Designing a minibinder for an Arthrobacter universal stress protein

A phenylalanine on a short strand, flanked by a lysine and a pair of leucines, marks this site on a nucleotide-binding universal stress protein of the UspA family from Arthrobacter. All structures and binding verdicts here come from computation, and none from experiment.

Target: MTILVGRSRSREGTAAFTAAVAEARLRGQDLVVFDLDRTVHDEEVVSGSQLDFPTEVEGVSVSYRLPNERSRDAVGDLLDTAEAMDPSLIIIGIRHRSSVGKFLLGSSAQQILLQANAPVLAVKAEYSA

Starting binder, 85 residues: DELDFDLSFEIVVDGKTFILHISPDRVAIEYENKIYFASGPRKRRIAFFLPPDRVIFIFNGDSLSITSENSGPRTIKLSDLIKRQ

Here is the predicted structure of the unmutated complex.
């Protein structure tokens, strides 16, 4: 059983990744990280550092997936990956900045919620005052 | 830009307050910074792994079943909750 997390370089993306590692540990599952920003491509060629892309985090096996090289639809690629791997859970980050009961979801997050083939856990980044 | 739910209800399980959010096409269960969304026919089981506890919500039609480590199972009719609004 494998968890799929959408990772970005935002505060909510970091919160999602942190929550995904903890959830995978609690469930005894592997973690697949989908790099929505494609920053892995640019920095992997230059950096190559395992600190940025560890294959094991807190006892959890972690692997990475990227959007297709020429794709302009990273979210569609994530959804295709989810369909192919059939994850037990998809984790995404969201911002909770407005009034109670309202969640700030960009078009990407809304598309994932509408089209995902697995339960979606949205993790709120802490932006409270 | 925003996702709004029509109705929200507090559900207390083993001293933990969960918030059930309901809209015509989806439901969500919120606890602290985590929100599980359940839509479509495939996955109607939401599990919160909150050591030492584990709380499981199962949606089946109008029924919401809740099980936990320290409480016996209970079932709630969503229509009953909505009518209380």
């Amino acid at each position: 059983m494998t968890i799929l997390v959408g990772r970005s370089r935002s505060r909510e993306g970091t919160a999602a990744f942190t929550a995904a590692v903890a959830e995978a540990r609690l469930r005894g599952q592997d973690l697949v990280v989908f790099d929505l920003d494609r920053t892995v491509h640019d920095e992997e060629v230059v950096s190559g550092s395992q600190l940025d892309f560890p294959t094991e985090v807190e006892g959890v096996s972690v692997s990475y997936r990227l959007p297709n090289e020429r794709s302009r639809d990273a979210v569609g690629d994530l959804l295709d990956t989810a369909e192919a791997m059939d994850p037990s859970l998809i984790i995404i980050g969201i911002r909770h900045r407005s009034s109670v009961g309202k969640f700030l979801l960009g078009s990407s997050a809304q598309q994932i919620l509408l089209q995902a083939n697995a339960p979606v856990l949205a993790v709120k980044a802490e932006y409270s005052a | 830009d925003e996702l709004d739910f029509d109705l929200s209800f507090e559900i207390v399980v083993d001293g933990k307050t969960f918030i059930l959010h309901i809209s015509p096409d989806r439901v969500a269960i919120e606890y602290e910074n985590k929100i599980y969304f359940a839509s479509g026919p495939r996955k109607r089981r939401i599990a919160f792994f909150l050591p030492p506890d584990r709380v499981i919500f199962i949606f089946n039609g109008d029924s919401l079943s809740i099980t936990s480590e320290n409480s016996g199972p209970r079932t709630i009719k969503l229509s009953d909750l909505i009518k209380r609004q």

That phenylalanine is the target's F103. The binder's first strand pairs with the F103 strand, and its fourth pairs with target residues V120 to K124. Nearby helices present the target's E23, L26, R27 and L113. Every change below is in the binder, and each mutant is made from and compared with the running best, initially the starting design.

1. Problem: Do D4N and I35F tend to improve or spoil predicted binding? Solution: They tend to spoil it. On the binder's fourth strand, F35 keeps the backbone bond to target A122 and the contact with F103, but trades K124 for I94. Binder H21 leaves F103, and binder E30 loses its salt bridge to K124, so the larger ring may crowd its neighbours. N4 also loosens contact with target K102.

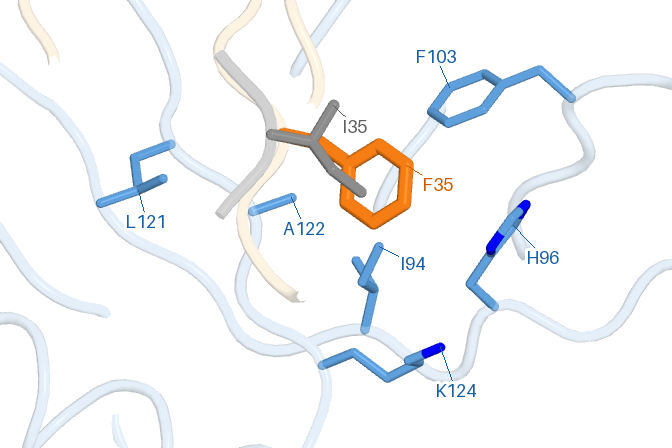
I35F near target I94, F103, A122 and K124, with the old side chain gray, the new one orange and target residues blue. The close-ups each come from a single predicted structure, whose polar contacts are dashed; the text goes by what most predictions agree on, which may be fewer bonds.

2. Problem: Gain, loss or no change in predicted binding from E30L and F37L? Solution: A large loss. Binder position 30, on the third strand, exchanges its salt bridge with target K124 for contact with F103. On the fourth strand, L37 still meets target L113 but no longer reaches A122, and binder Y36 loses target R27 and L89. Leucine may underfill the space the ring occupied.

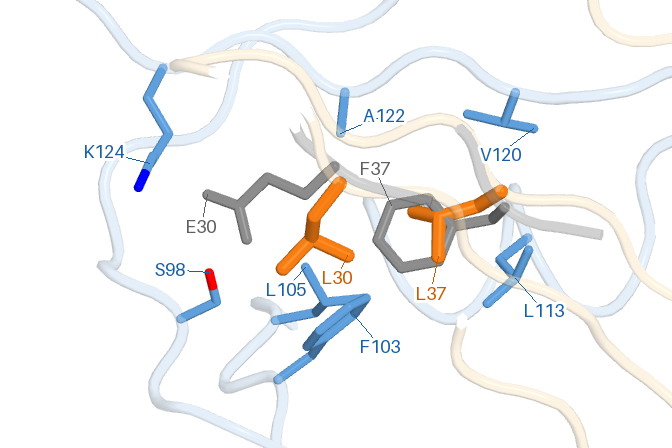
F37L and E30L with target F103, L113, A122 and K124.

3. Problem: Would L3I and I35E tighten or loosen the modelled grip on the target? Solution: Loosen it greatly, leaving no reliable pose. Binder L3 had paired with target F103 and rested on L105, while I35 lay against F103 and K124. A charge in that largely nonpolar spot is the likelier cause, though the branched isoleucine at 3 may contribute.

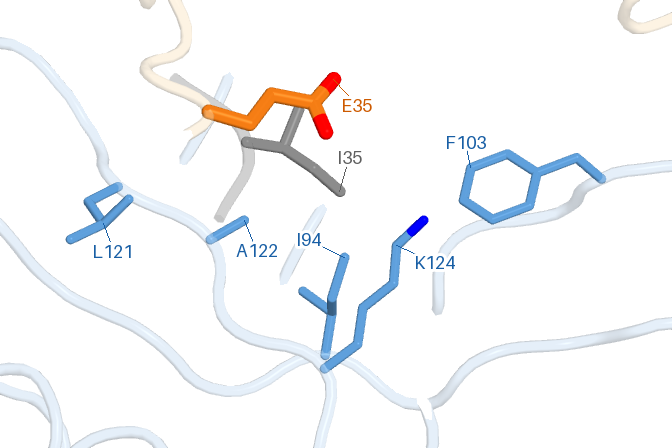
I35E with target I94, F103, A122 and K124.

4. Problem: Are N33D and S39D expected to improve or spoil binding? Solution: To spoil it. In the loop before the binder's fourth strand, D33 keeps the backbone bond to target K124 but no longer nestles against it, despite their opposite charges. D39 gives up serine's faint touch on target L113. Either new carboxylate could be poorly placed.

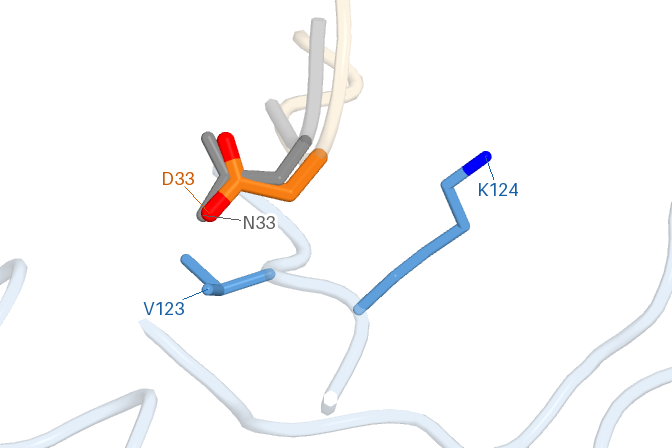
N33D beside target V123 and K124.

5. Problem: Predicted gain, loss or no change from L3F, E30Q and R42Y? Solution: Essentially no change. Binder F3 keeps its strand pairing and spreads from target L105 onto Q110, L113 and L114. In a binder loop, Y42 drops the salt bridge to target D86, keeps the bond to N117's backbone and adds A118 and P119. Q30 forfeits the salt bridge to target K124. Added packing may offset the lost charge pairs.

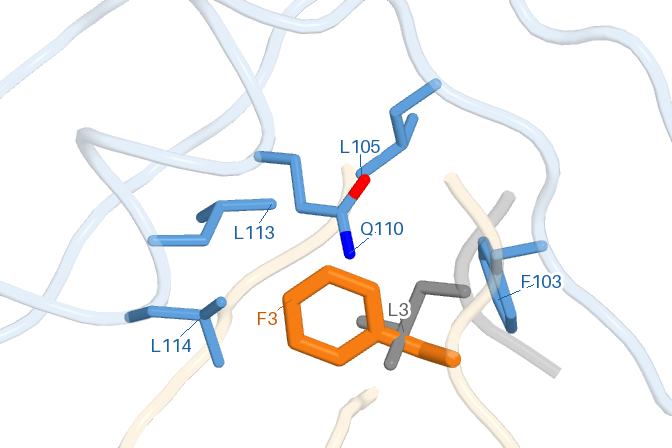
L3F with target F103, L105, Q110, L113 and L114, the old binder laid onto the new pose.

6. Problem: Would H21V, E30Q and N33M tighten or loosen the predicted grip? Solution: Loosen it sharply. On the binder's second strand, V21 loses target F103, and Q30 finds no steady partner. M33 touches target K124 and E126 but lacks the backbone bond to K124. The pose shifts, and the first strand's bonds to target F103 and L105 break. Since mutant 5 tolerates E30Q, suspicion falls more on the other two.

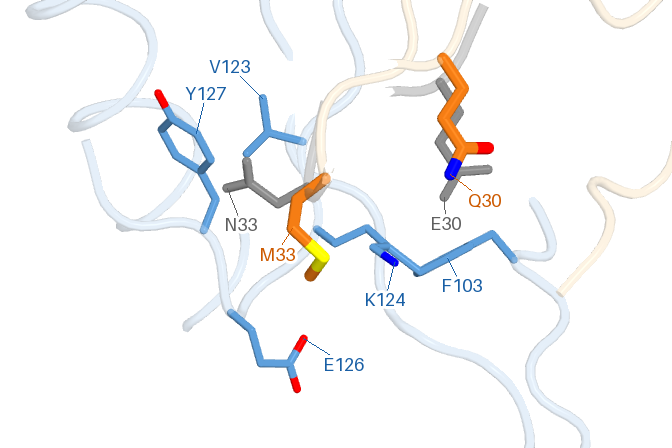
N33M and E30Q with target F103, K124 and E126.

7. Problem: Do D4K and E30M tend to improve or spoil modelled binding? Solution: They seem to do neither. Binder K4 withdraws from target K102 and only grazes G101, while binder E2 forms a salt bridge with K102. M30 leans on target F103 instead of pairing with K124. That salt bridge again looks dispensable, at least when other contacts are gained.

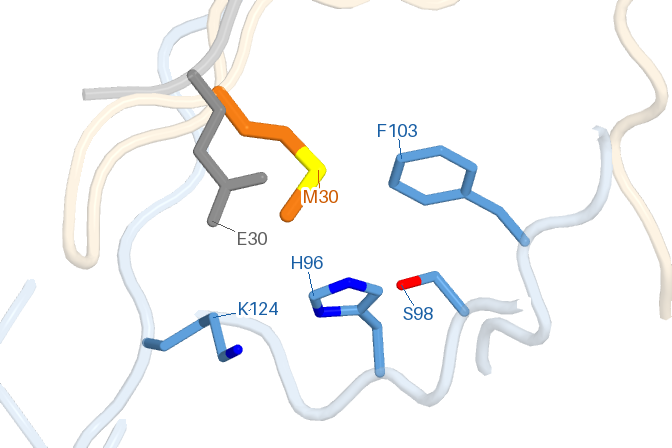
E30M with target H96, S98, F103 and K124.

8. Problem: Gain, loss or no change in computed binding from E30R, F37I and R45K? Solution: A heavy loss, with a shifted pose. Binder I37 holds target L113 but misses A122, as leucine did, and binder Y36 again loses R27 and L89. R30 makes no lasting contact and may be repelled by target K124. K45, on the fifth strand, loses only a light touch on target P119.

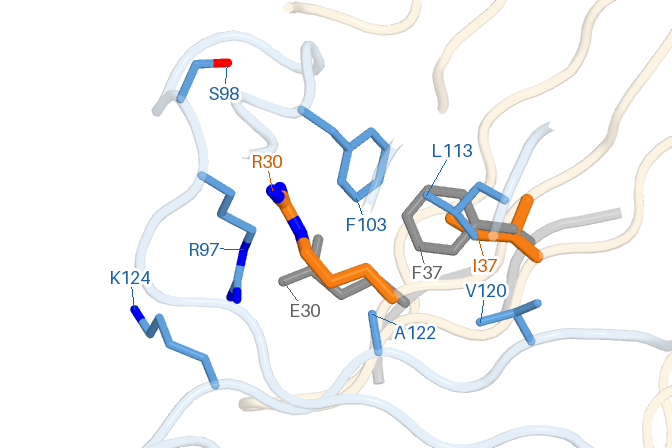
F37I and E30R with target F103, L113, A122 and K124.

9. Problem: Would Y36H, F37H and F49Q tighten or loosen the expected grip? Solution: Loosen it so much that no trustworthy pose emerges. Binder Y36 had hydrogen-bonded to target E23 and R27 and covered L89 and L121. F37 had covered target L113 and A122, and F49 target L26 and R27. Smaller, more polar side chains probably strip away too much nonpolar contact at once.

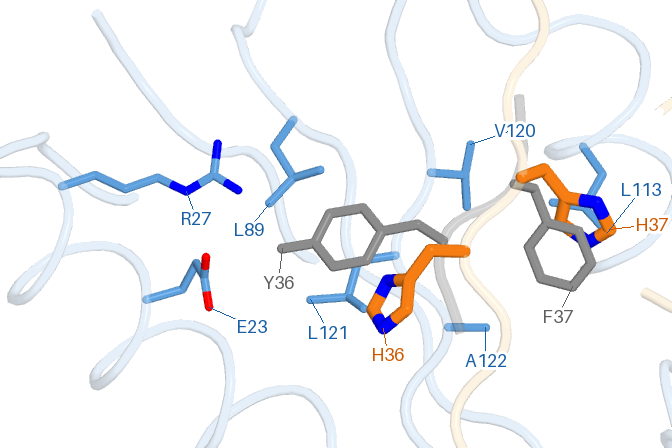
Y36H and F37H, laid onto the earlier pose, with target E23, R27, L113, L121 and A122.

10. Problem: Are D1L and F49S predicted to improve or spoil binding? Solution: To spoil it. Binder L1 keeps its backbone bond to target L105 and adds contact with S107. On the fifth strand, S49 hydrogen-bonds to target E23 but uncovers L26 and R27. Binder K34 loses its salt bridge to E23, and Y36 its bond to R27. A hydroxyl seems a poor substitute for a ring against this helix.

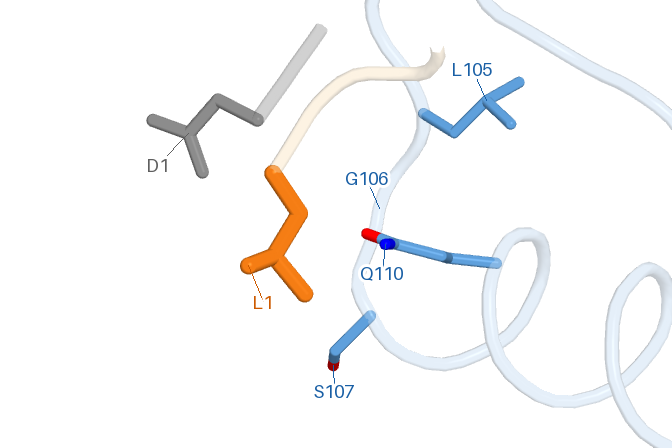
D1L with target L105, G106, S107 and Q110.

11. Problem: Modelled gain, loss or no change from D4S and F5E? Solution: No clear change. These first-strand positions let go of target K102 and F103 respectively, and binder L3 loses its backbone bond to F103. The contacts do not explain why this costs so little.

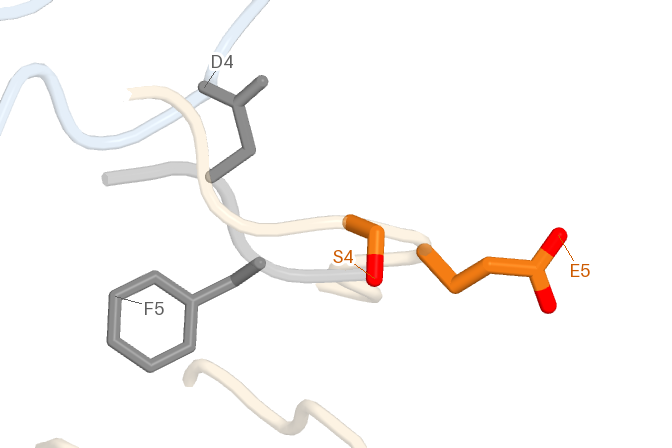
F5E and D4S, the old binder laid onto the new pose, with no target residue close enough to draw.

12. Problem: Would D4Y and E32K tighten or loosen the computed grip? Solution: Neither, likely. Binder Y4 rests against target K102 as aspartate did. The loop bond from binder position 32 to target K124 uses the binder's backbone, which may be why it survives the charge reversal.

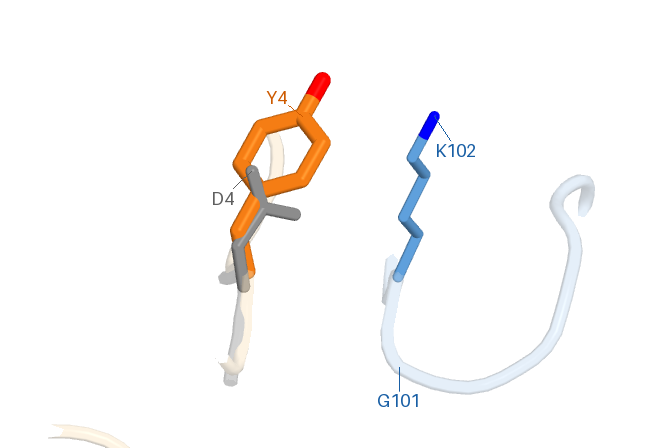
D4Y beside target G101 and K102.

13. Problem: Do E2T, R26L and Y36L tend to improve or spoil predicted binding? Solution: They tend to improve it, and all three carry forward in the new running best. Binder T2 keeps contact with target L104. On the binder's third strand, L26 settles against target L114, where arginine only brushed L113. Binder L36 retains target L121 but gives up E23, R27 and L89. A better nonpolar fit may outweigh the lost hydrogen bonds, but no change can be credited alone.

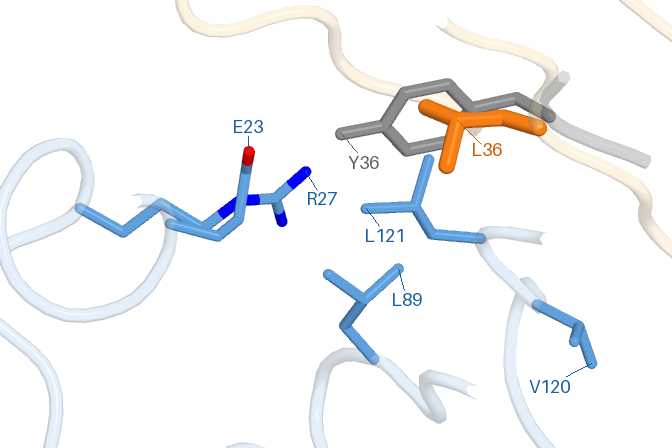
Y36L with target E23, R27, L89 and L121.

14. Problem: Gain, loss or no change in expected binding from D4Y, I35V and Q85N? Solution: Loss. Binder Y4 still meets target K102, V35 keeps F103 and A122, and position 85 stays clear of the target. Binder T2 slips off target L104. The contacts explain little, but D4Y is tolerated in mutant 12, so the shorter valine may fill its space less well.

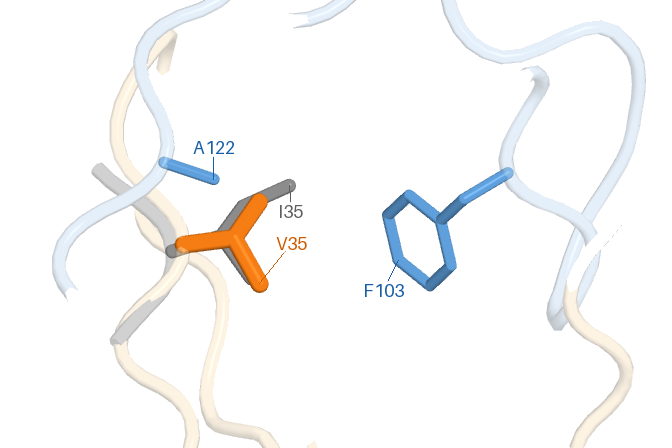
I35V with target F103 and A122.

15. Problem: Would H21W and K43Q tighten or loosen the modelled grip? Solution: Loosen it. Binder W21 keeps target F103 and extends to G101, while Q43, in a loop, newly skims target P119. Binder T2 again loses target L104. The bulky indole may disturb the neighbouring first strand.

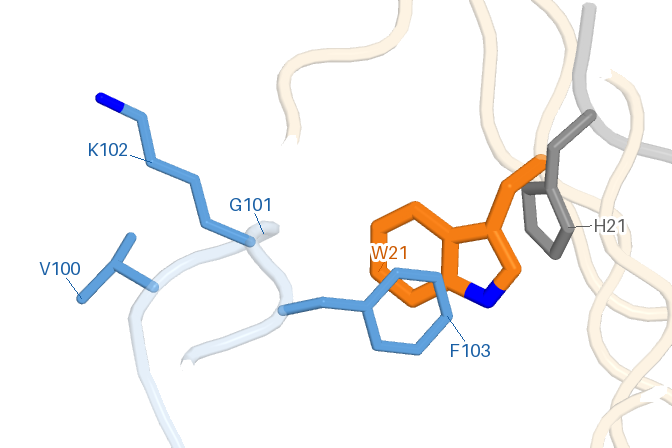
H21W with target V100, G101, K102 and F103.

16. Problem: Are A47V and P52G expected to improve or spoil binding? Solution: To improve it, and both join the running best. On the binder's fifth strand, V47 just reaches target R27. G52, like the proline before it, has no steady target contact, and binder P51 leaves target L26. These contacts do not account for the gain. Valine's liking for strands or glycine's flexibility in the loop might help the binder's own fold.

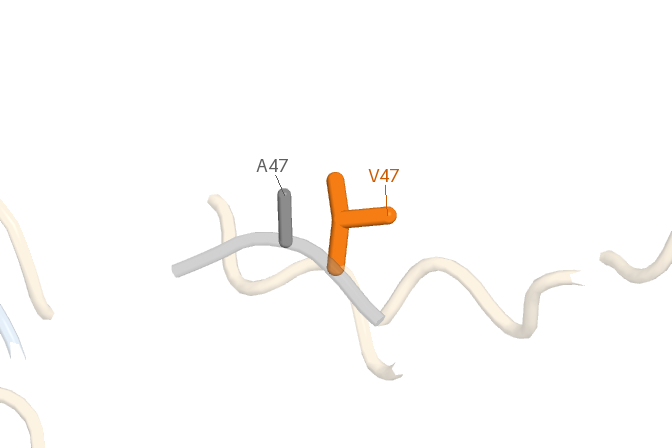
A47V, with no target residue close enough to draw.

17. Problem: Predicted gain, loss or no change from L3D, E30Q and V47M? Solution: Loss. Binder D3 abandons target F103, L105 and Q110, the pose shifts, and binder D1 and F5 lose their backbone bonds to the target. Q30 retains only faint contact with target F103 and K124, and M47 grazes R27 as valine did. A charge facing the nonpolar L105 plausibly unseats the first strand.

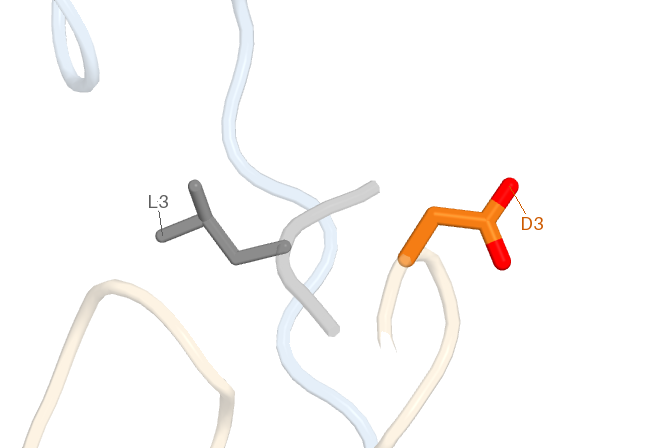
L3D, the old binder laid onto the new pose, with no target residue close enough to draw.

18. Problem: Would S8E and E30W tighten or loosen the predicted grip? Solution: Loosen it. Binder W30 loses both target F103 and the K124 salt bridge, perhaps being too large to settle where methionine could. On the first strand, position 8 moves its slight contact from target G101 to V100, and binder F5 loses its backbone bond to G101.

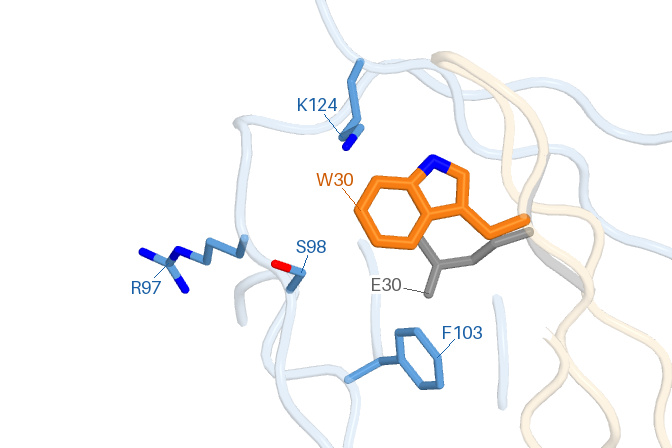
E30W with target R97, S98, F103 and K124.

19. Problem: Do F37N, R42K and F49L tend to improve or spoil computed binding? Solution: They spoil it badly. Binder N37 adds hydrogen bonds to the backbone of target L113 and V120 but loses F103 and A122. K42 hardly reaches target N117, where arginine bonded to it and covered A118 and P119. L49 keeps target R27 but not L26. New polar bonds apparently cannot repay so much lost packing.

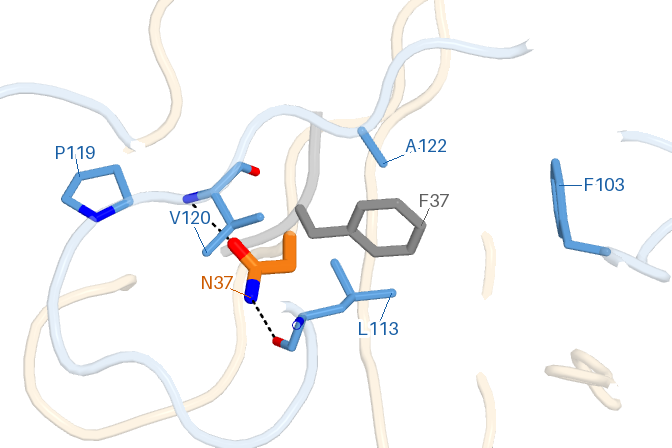
F37N with target F103, L113, V120 and A122.

The best design overall is mutant 16, carrying E2T, R26L, Y36L, A47V and P52G. It is predicted to bind far better than the start, with a confidently modelled interface.

Final binder: DTLDFDLSFEIVVDGKTFILHISPDLVAIEYENKILFASGPRKRRIVFFLPGDRVIFIFNGDSLSITSENSGPRTIKLSDLIKRQ

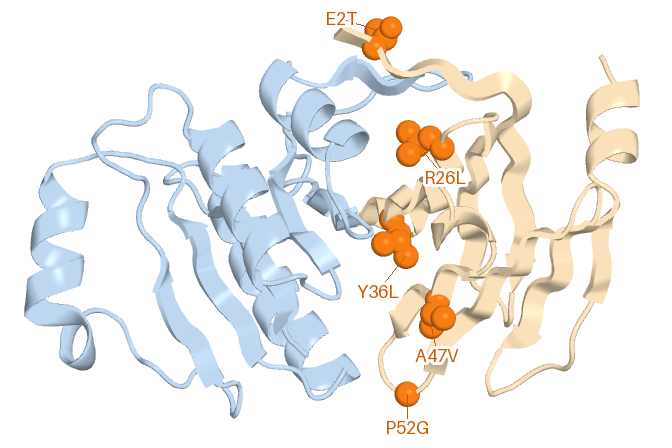
The final complex, target pale blue and binder pale orange, with side chains that differ from the start as orange spheres.

The predictions favor a binder that pairs its backbone with two target strands, G101 to L105 and V120 to K124, and surrounds target F103 with well-fitted side chains. Because every mutant combines changes, the preferences at single positions are inferences.

On the binder, they favor phenylalanine at 37, against target F103, L113 and A122, and isoleucine at 35. Position 3 suits leucine or phenylalanine over target L105, and 49 suits phenylalanine over target L26 and R27. Histidine at 21 and asparagine at 33 fare better than the replacements tried, and arginine or tyrosine at 42 can hold the target's N117 loop. Leucines at 26 and 36, facing target L114 and L121, belong to the best combination. Positions 4, 5 and 32 appear more forgiving, and glutamate at 30 can give way to methionine or glutamine in some settings.

The predictions disfavor acidic residues at 3 or 35, smaller or polar replacements at 37 or 49, and tryptophan at 21 or 30. They also disfavor trading nonpolar cover of the target for an extra hydrogen bond.